# Mutating a nanobody against the repressor AseR

The most distinctive residue at this site on AseR, a helix-turn-helix transcriptional repressor, was a phenylalanine on one of its strands, which the starting nanobody surrounded with aromatic side chains. From there the site ran across the neighbouring strand to a group of helices. All structures and outcomes here were computed, and none was checked by experiment.

Target sequence: MGITKTEHFTEEQNELAILAKAIGHPARIAIIQHLIKVNSCICGDIVNELPLSQPTVSQHLKELKNAGLIKGNFEGNAICYCLNEEGFDKIKGFFEHINIYLENKKTQCC

Starting nanobody: EVQLVESGGGLVQPGGSLRLSCAASGYSVSDLDMGWYRQAPGKGREFVAAILFGGETFYADSVKGRFTISRDNSKNTVYLQMNSLRAEDTAVYYCAAAEVGRSEFDYWGQGTQVTVSS

Here is the predicted structure of the unmutated complex.
Amino acid sequence: MGITKTEHFTEEQNELAILAKAIGHPARIAIIQHLIKVNSCICGDIVNELPLSQPTVSQHLKELKNAGLIKGNFEGNAICYCLNEEGFDKIKGFFEHINIYLENKKTQCC
Amino acid sequence: EVQLVESGGGLVQPGGSLRLSCAASGYSVSDLDMGWYRQAPGKGREFVAAILFGGETFYADSVKGRFTISRDNSKNTVYLQMNSLRAEDTAVYYCAAAEVGRSEFDYWGQGTQVTVSS
């Protein structure tokens, strides 16, 4: 198994890689998509929303939290999980930059 | 299975301070949402403070500004620093935990008595 040498890359490149790696799992994509779909925090047992065991769901939530992509909230004695919208800023900007490049290339092609 | 052991309770004078500890075993506190509840004689269990696995903290209005919840992952322990104690803070204090992804606390300690009297 190879280890990426982070000292050879910019801090921004390393941060983007951490975010992409955190998103890059079907279970974590499903969690993110569900949070978007409900357009709010989930204040019920998120384990019930996924076809995964409790320890597996907990690990995926930890990966997303450690990357700063979700945050917790406490409402009416309930524990809730929400997207951390600011946590997506860097990877959002990266994809926006790609999109601008691709759109400009289309206009140059013809 | 998560097991929780509270300590640090005792008798203290009004205006005094205590620090409660909740040692967890069977799970890392970095993987838990944790909180403190209290129950005075003849009353229901009352929320005091919570610290979620990402570090977010929440407090009941009655303790805000006087109590501080914190977590030490290296000791697998959550603390409740209680300052400016009042007689109405007298209760059994319970540590509570939930696995990340759960909406309610499922694991409870046995409780530690805090008594505030002159």

Numbering is sequential along each chain and follows no antibody scheme. That phenylalanine, target F74, touched binder F47, A50, F58 and F105. The binder's CDR3 also made backbone hydrogen bonds with target I46, I79 and Y81, while acidic residues in CDR1 and CDR2 paired with target K62 and K65. Each mutant was built on the running best and compared with it.

## T57L

Binder T57 sat in CDR2 between two interface residues but had no lasting contact with the target. At a glance, the change to leucine seemed neutral for predicted binding.

L57 did not engage AseR either, so the extra hydrophobic surface presumably had nothing to bury itself against. The running best kept T57.

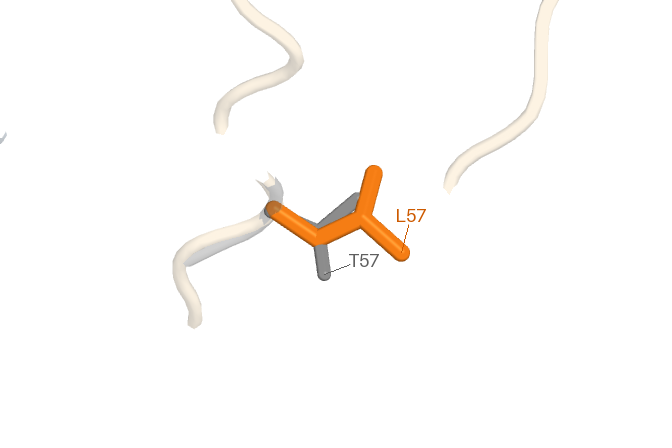
T57L, with the old side chain in gray and the new one in orange; target residues, blue in these close-ups, are too distant to appear here. Only one of the repeated predictions is pictured each time, with dashes for its possible hydrogen bonds; only those that persist from model to model count as bonds in the text.

## D33E/S103A

Binder D33 in CDR1 lay against target I79 and hydrogen-bonded to Y81. Binder S103 in CDR3 touched target G44, bonded to D45 through both side chain and backbone, and paired with the backbone of I79. Relative to the running best, D33E/S103A made the predicted interaction stronger.

E33 kept the aspartate's contacts, and A103 gave up only the side-chain bond to target D45, so the serine hydroxyl appeared dispensable. The backbone of binder F53 also gained a hydrogen bond to target K65. Neither mutation could be credited alone, and both were carried forward.

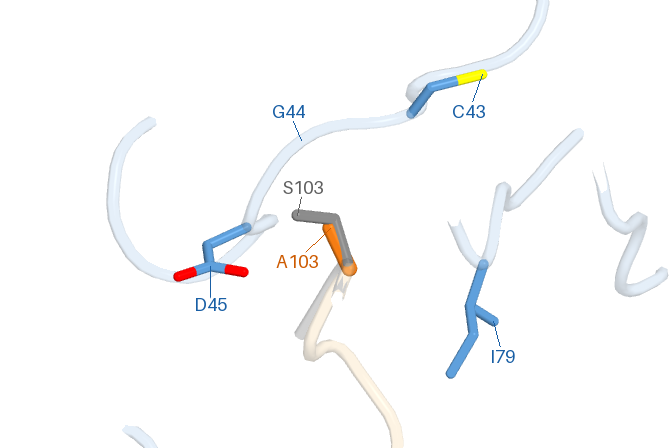
S103A beside target C43, G44, D45 and I79.

## E56D/F58Y/E99D

In CDR2, binder E56 formed a salt bridge with target K65 and a hydrogen bond to the G72 backbone, while binder F58 rested on target N73 and F74. E99 in CDR3 only grazed target Q54, S58 and Y81. With these conservative mutations, the complex was predicted to form less readily.

Y58 kept the ring's packing and added a hydrogen bond to the target G72 backbone, but D56 lost steady contact and D99 stayed marginal. Aspartate, one methylene shorter than glutamate, may have lacked the reach needed at position 56, though this mutant did not isolate that effect. None of the mutations was kept.

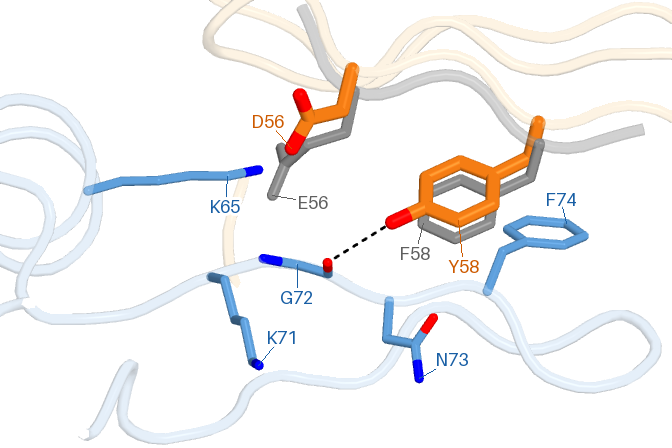
F58Y and E56D with target K65, K71, G72, N73 and F74.

## T57L on the D33E/S103A background

Binder T57, still without a steady partner on the target, was again replaced by leucine. The result was essentially no change in modelled binding.

L57 once more stayed out of the interface. Its neighbour E56 picked up some packing against target G72, to no evident benefit, and threonine was retained.

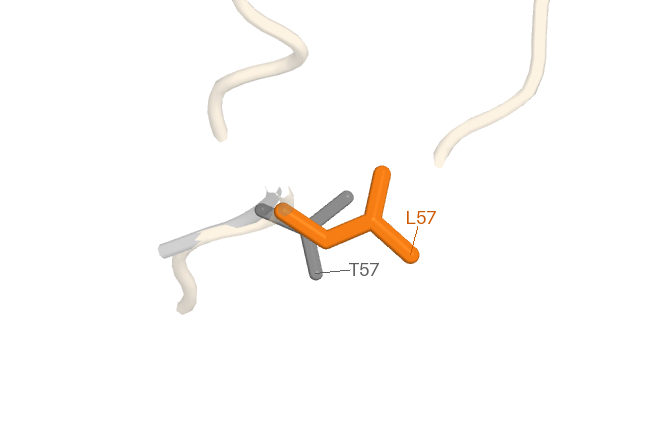
T57L, with no target residue near enough to be drawn.

## G101W

Binder G101 in CDR3 used its backbone to hydrogen-bond with the backbone of target I46 and with Y81. Putting tryptophan there seemed to hurt predicted binding severely.

The mutant could not be placed reliably on AseR, so there were no new contacts to interpret. Glycine lets a main chain approach its partner closely, and an indole ring probably could not fit without pushing the loop away. The mutation was dropped.

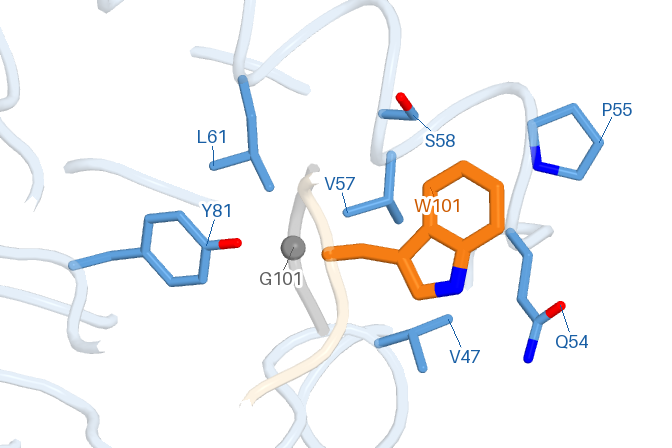
G101W among target V47, Q54, V57, S58, L61 and Y81.

## E99Y/V100L/D106T

These mutations all fell in CDR3. Binder E99 brushed target Q54, S58 and Y81, and binder D106 had no steady contact. Binder V100 lay against target L61, K62 and Y81, with its backbone bonded to Q54 and S58. Compared with the running best, the triple mutant had a stronger computed interaction.

Y99 now packed against target Q54. L100 kept the backbone bonds and touched target S58, L61 and K62, while T106 remained uninvolved. Nearby, binder R102 exchanged packing on target Q54 for a hydrogen bond and reached V47, although binder L52 lost touch with target I79. Fuller coverage of the helix by larger side chains was a plausible cause, and all three mutations entered the running best.

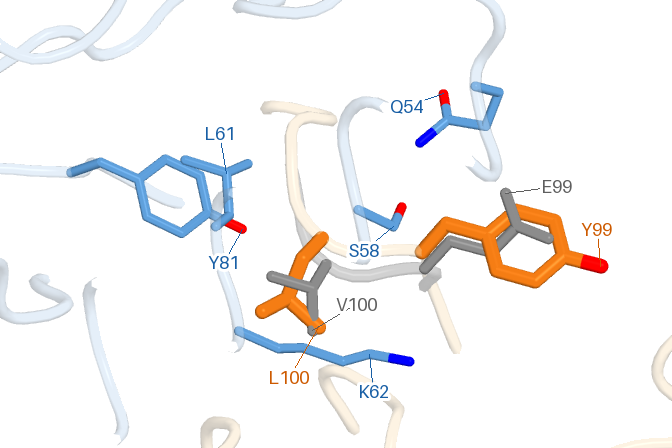
V100L and E99Y against target Q54, S58, L61, K62 and Y81.

## E33M/F58S/G101W

Binder E33 contacted target I79 and Y81, binder F58 covered target N73 and F74, and binder G101 held its backbone against target I46 and Y81. Once all three were mutated, the complex was expected to form far less readily.

No dependable binding arrangement emerged. G101W had already had that effect alone and could have been sufficient here, so the mutant said little about M33 or S58 in the binder. The running best was unchanged.

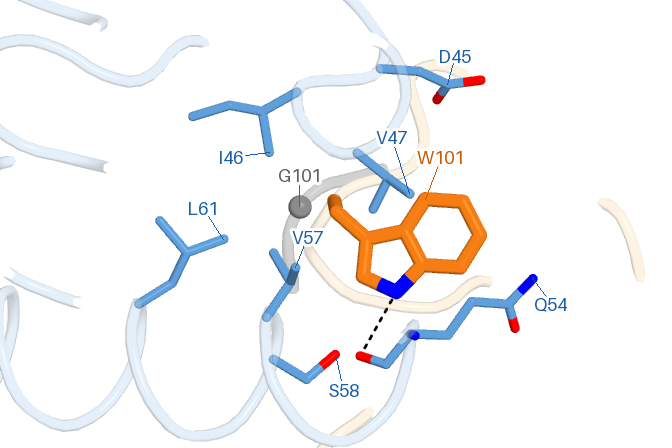
G101W with target D45, I46, V47, Q54, V57, S58 and L61.

## E56D/F58Y/L100V

At this stage binder E56 hydrogen-bonded to the target G72 backbone, binder F58 lay on target N73 and F74, and binder L100 touched target S58, L61 and K62. Taking on these mutations brought a loss of predicted binding.

As before, D56 lost contact while Y58 bonded to target G72. V100 added packing against target Y81 but lacked the backbone bond to Q54, and binder R102 gained a hydrogen bond to target N48. Both mutants containing E56D/F58Y had now fallen behind, which cast suspicion on that pair, although each carried another mutation too. Nothing was carried forward.

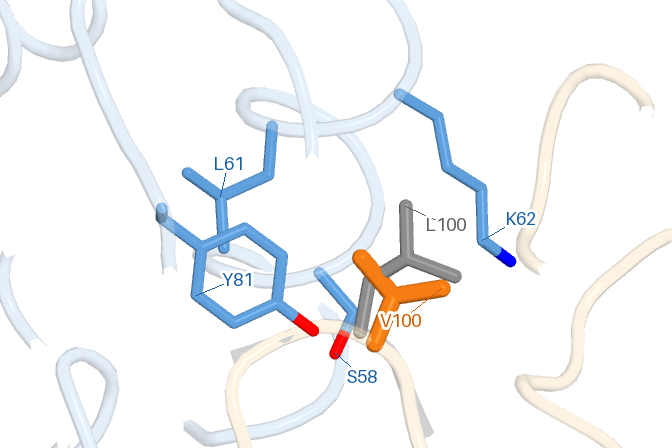
L100V next to target S58, L61, K62 and Y81.

## A98Y/L100H/F105Y

In CDR3, binder A98 made glancing contact with target I79, binder L100 lay along target S58, L61 and K62, and binder F105 packed against target F74 and I79. This combination appeared to hurt predicted binding badly.

The modelled complex was too uncertain for contacts to explain the result. Crowding by tyrosine at position 98, or polar groups entering the hydrophobic contacts at 100 and 105, might have been responsible. All three mutations were discarded.

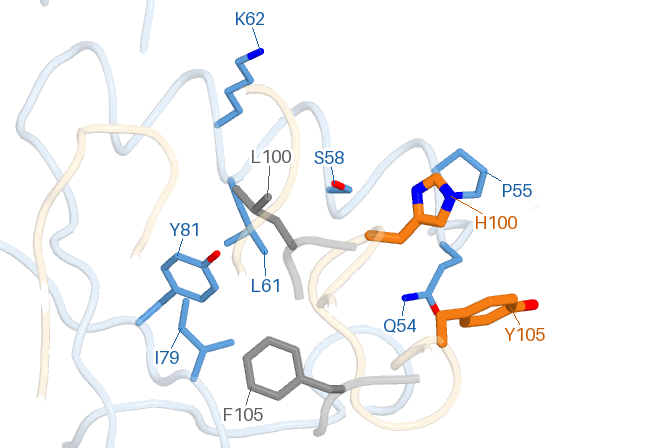
L100H and F105Y with target Q54, S58, L61, K62, I79 and Y81.

## E33Q

Binder E33 touched target I79 and hydrogen-bonded to Y81, and glutamine offered the same length without the charge. Relative to the running best, E33Q made the predicted interaction neither stronger nor weaker.

Q33 preserved both contacts, suggesting that the negative charge was unnecessary. Among other shifts, binder L52 regained target I79, while binder F53 lost target K62 and N66. E33 stayed in place.

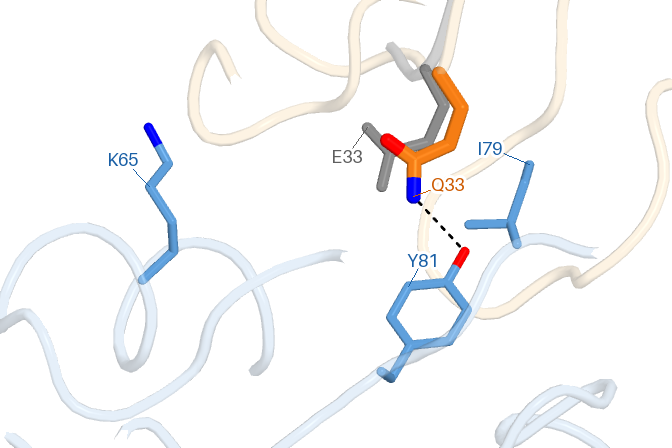
E33Q near target K65, I79 and Y81.

## D31S/L100I

Binder D31 in CDR1 packed against target K62 and formed a salt bridge with it, while binder L100 touched the same lysine along with target S58 and L61. After D31S/L100I, the complex was predicted to form about as readily.

S31 replaced the salt bridge with a hydrogen bond. I100 kept the leucine's contacts and added target Y81, and binder L52 again reached target I79. Either both mutations were tolerated or their effects offset each other. Neither was adopted.

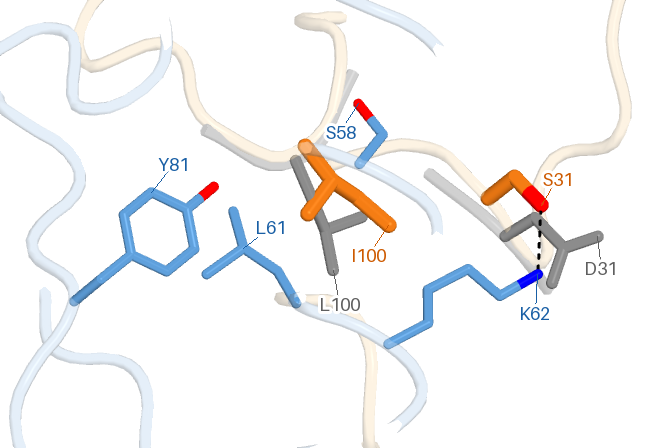
L100I and D31S beside target S58, L61, K62 and Y81.

## E33N

Binder E33, still in contact with target I79 and Y81, was exchanged for the shorter, neutral asparagine. The result was an improvement in predicted binding.

N33 made the same contacts as glutamate, so the differences lay around it. Target K65 gained a hydrogen bond from the binder S30 backbone and a salt bridge with binder D31, and binder L52 packed against target I79. Meanwhile, binder A50 left target F74, and binder F53 lost its contact with target K62 and its backbone bond to K65. Since glutamine had made no difference, a shorter neutral side chain may have let CDR1 settle closer. N33 was carried forward.

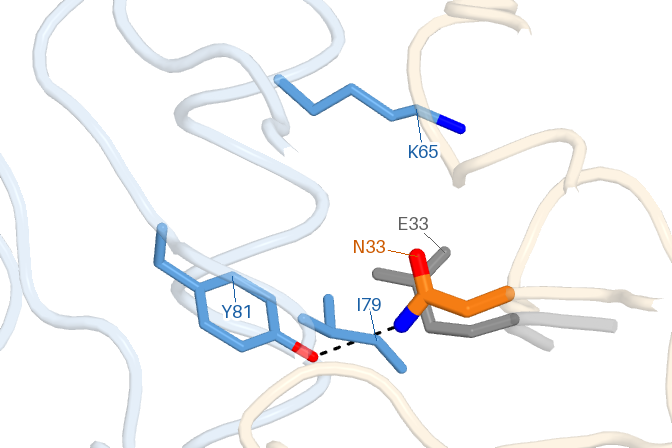
E33N with target K65, I79 and Y81.

## N33S

Binder N33 lay against target I79 and hydrogen-bonded to Y81. Trimming it to serine seemed neutral for computed binding.

S33 still touched target I79 but no longer bonded to Y81. Binder A50 returned to target F74, and binder L100 lost its backbone bond to target Q54. Being compact and uncharged may therefore have mattered more at position 33 than the hydrogen bond. The running best kept N33.

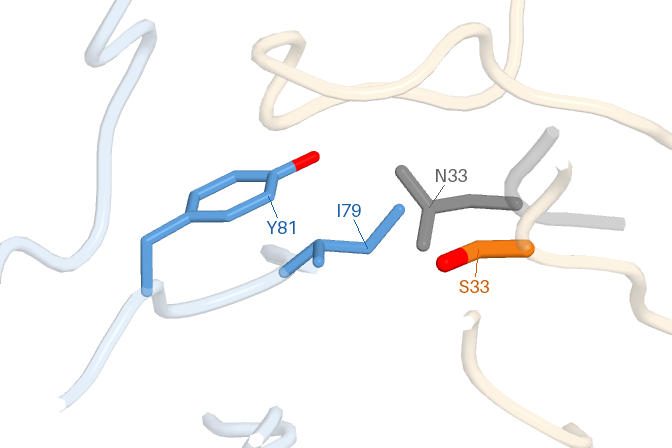
N33S alongside target I79 and Y81.

## F105N

Binder F105 in CDR3 set its ring against target F74 and I79. Against the running best, F105N made the modelled interaction much weaker.

N105 found no steady partner, and CDR1 lost its contacts from S30 and D31 to target K65, along with packing on K62. Restored contacts between binder A50 and target F74, and between binder E56 and target K65, did not compensate. A small polar amide was probably unable to cover this hydrophobic patch. F105 was retained.

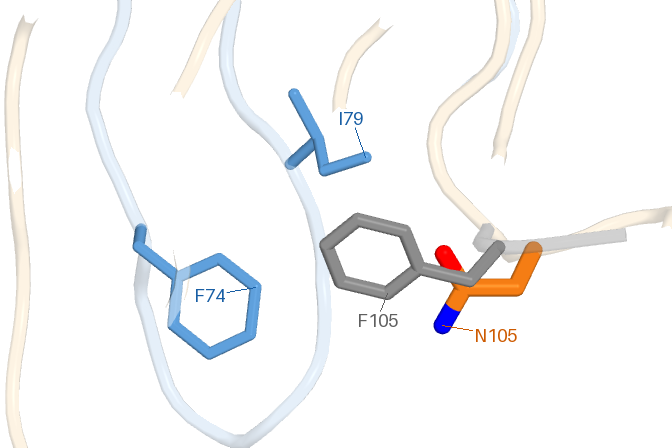
F105N facing target F74 and I79.

## N33Q/F53L/L100N

Binder N33 contacted target I79 and Y81, and binder L100 lay on target S58, L61 and K62. Binder F53 in CDR2 by now spanned target K65, I70, K71, G72 and Y81. With all three mutated, the complex was expected to form less readily.

Q33 kept its local contacts, but L53 touched only target K62. N100 added a hydrogen bond to the target S58 backbone while losing K62, and binder S30 and D31 let go of target K65. Reduced hydrophobic packing and the return to a longer residue at 33 were both plausible causes and could not be separated. The mutant was set aside.

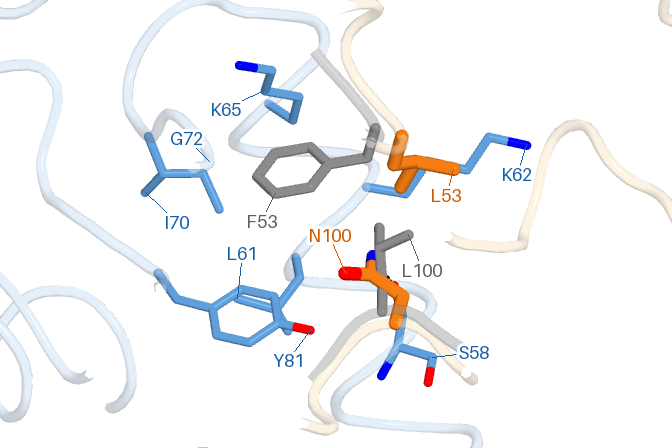
L100N and F53L among target S58, L61, K62, K65, I70, G72 and Y81.

## G101K

The backbone of binder G101 now hydrogen-bonded with the backbones of target I46 and V47, as well as with Y81. Introducing lysine resulted in a loss of predicted binding.

K101 packed against target V47, Q54 and V57, but those backbone bonds disappeared. Binder Y27 gained a hydrogen bond to target Q54, while binder S30 and D31 lost target K65. Flexible lysine could apparently be accommodated more easily than tryptophan, yet it probably still displaced the main chain. Glycine stayed.

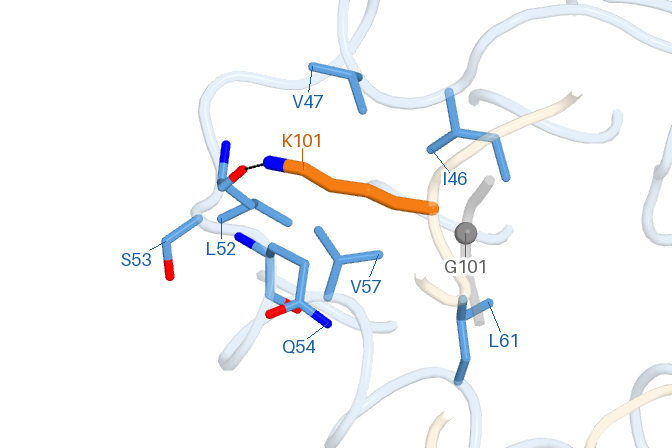
G101K surrounded by target I46, V47, Q54, V57 and L61.

## The overall best design and what AseR wants

The overall best was the design reached with E33N. It carried D33N/E99Y/V100L/S103A/D106T relative to the start, its predicted binding was far better, and its interface was modelled with confidence.

Final sequence: EVQLVESGGGLVQPGGSLRLSCAASGYSVSDLNMGWYRQAPGKGREFVAAILFGGETFYADSVKGRFTISRDNSKNTVYLQMNSLRAEDTAVYYCAAAYLGRAEFTYWGQGTQVTVSS

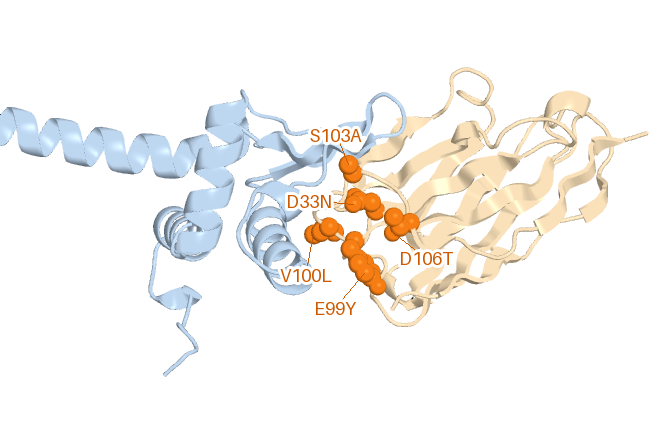
The whole final complex, with AseR in pale blue, the nanobody in pale orange and the side chains that differ from the start as orange spheres.

The predictions favored a binder that covered target F74 and I79 with hydrophobic side chains. Binder F105 had the clearest support, with F47, L52 and F58 completing the cluster and F53 spreading over the adjacent surface. They also favored a CDR3 backbone lying close enough to hydrogen-bond with target I46, V47, I79 and Y81, with glycine at binder position 101 and alanine sufficing at 103. Between them, binder R102 paired with target D45, though it was never mutated.

A short, neutral residue suited binder position 33, where asparagine and serine fared alike. Evidence from combined mutations, which was less certain, favored leucine or isoleucine at 100 against target L61, tyrosine at 99 against target Q54, and keeping glutamate at 56 with phenylalanine at 58. Leucine at position 57 added nothing. The changes to avoid, as far as the predictions went, were large side chains at 101, a small polar residue at 105 and, more tentatively, polar residues at 100 or shorter side chains at 53 and 56.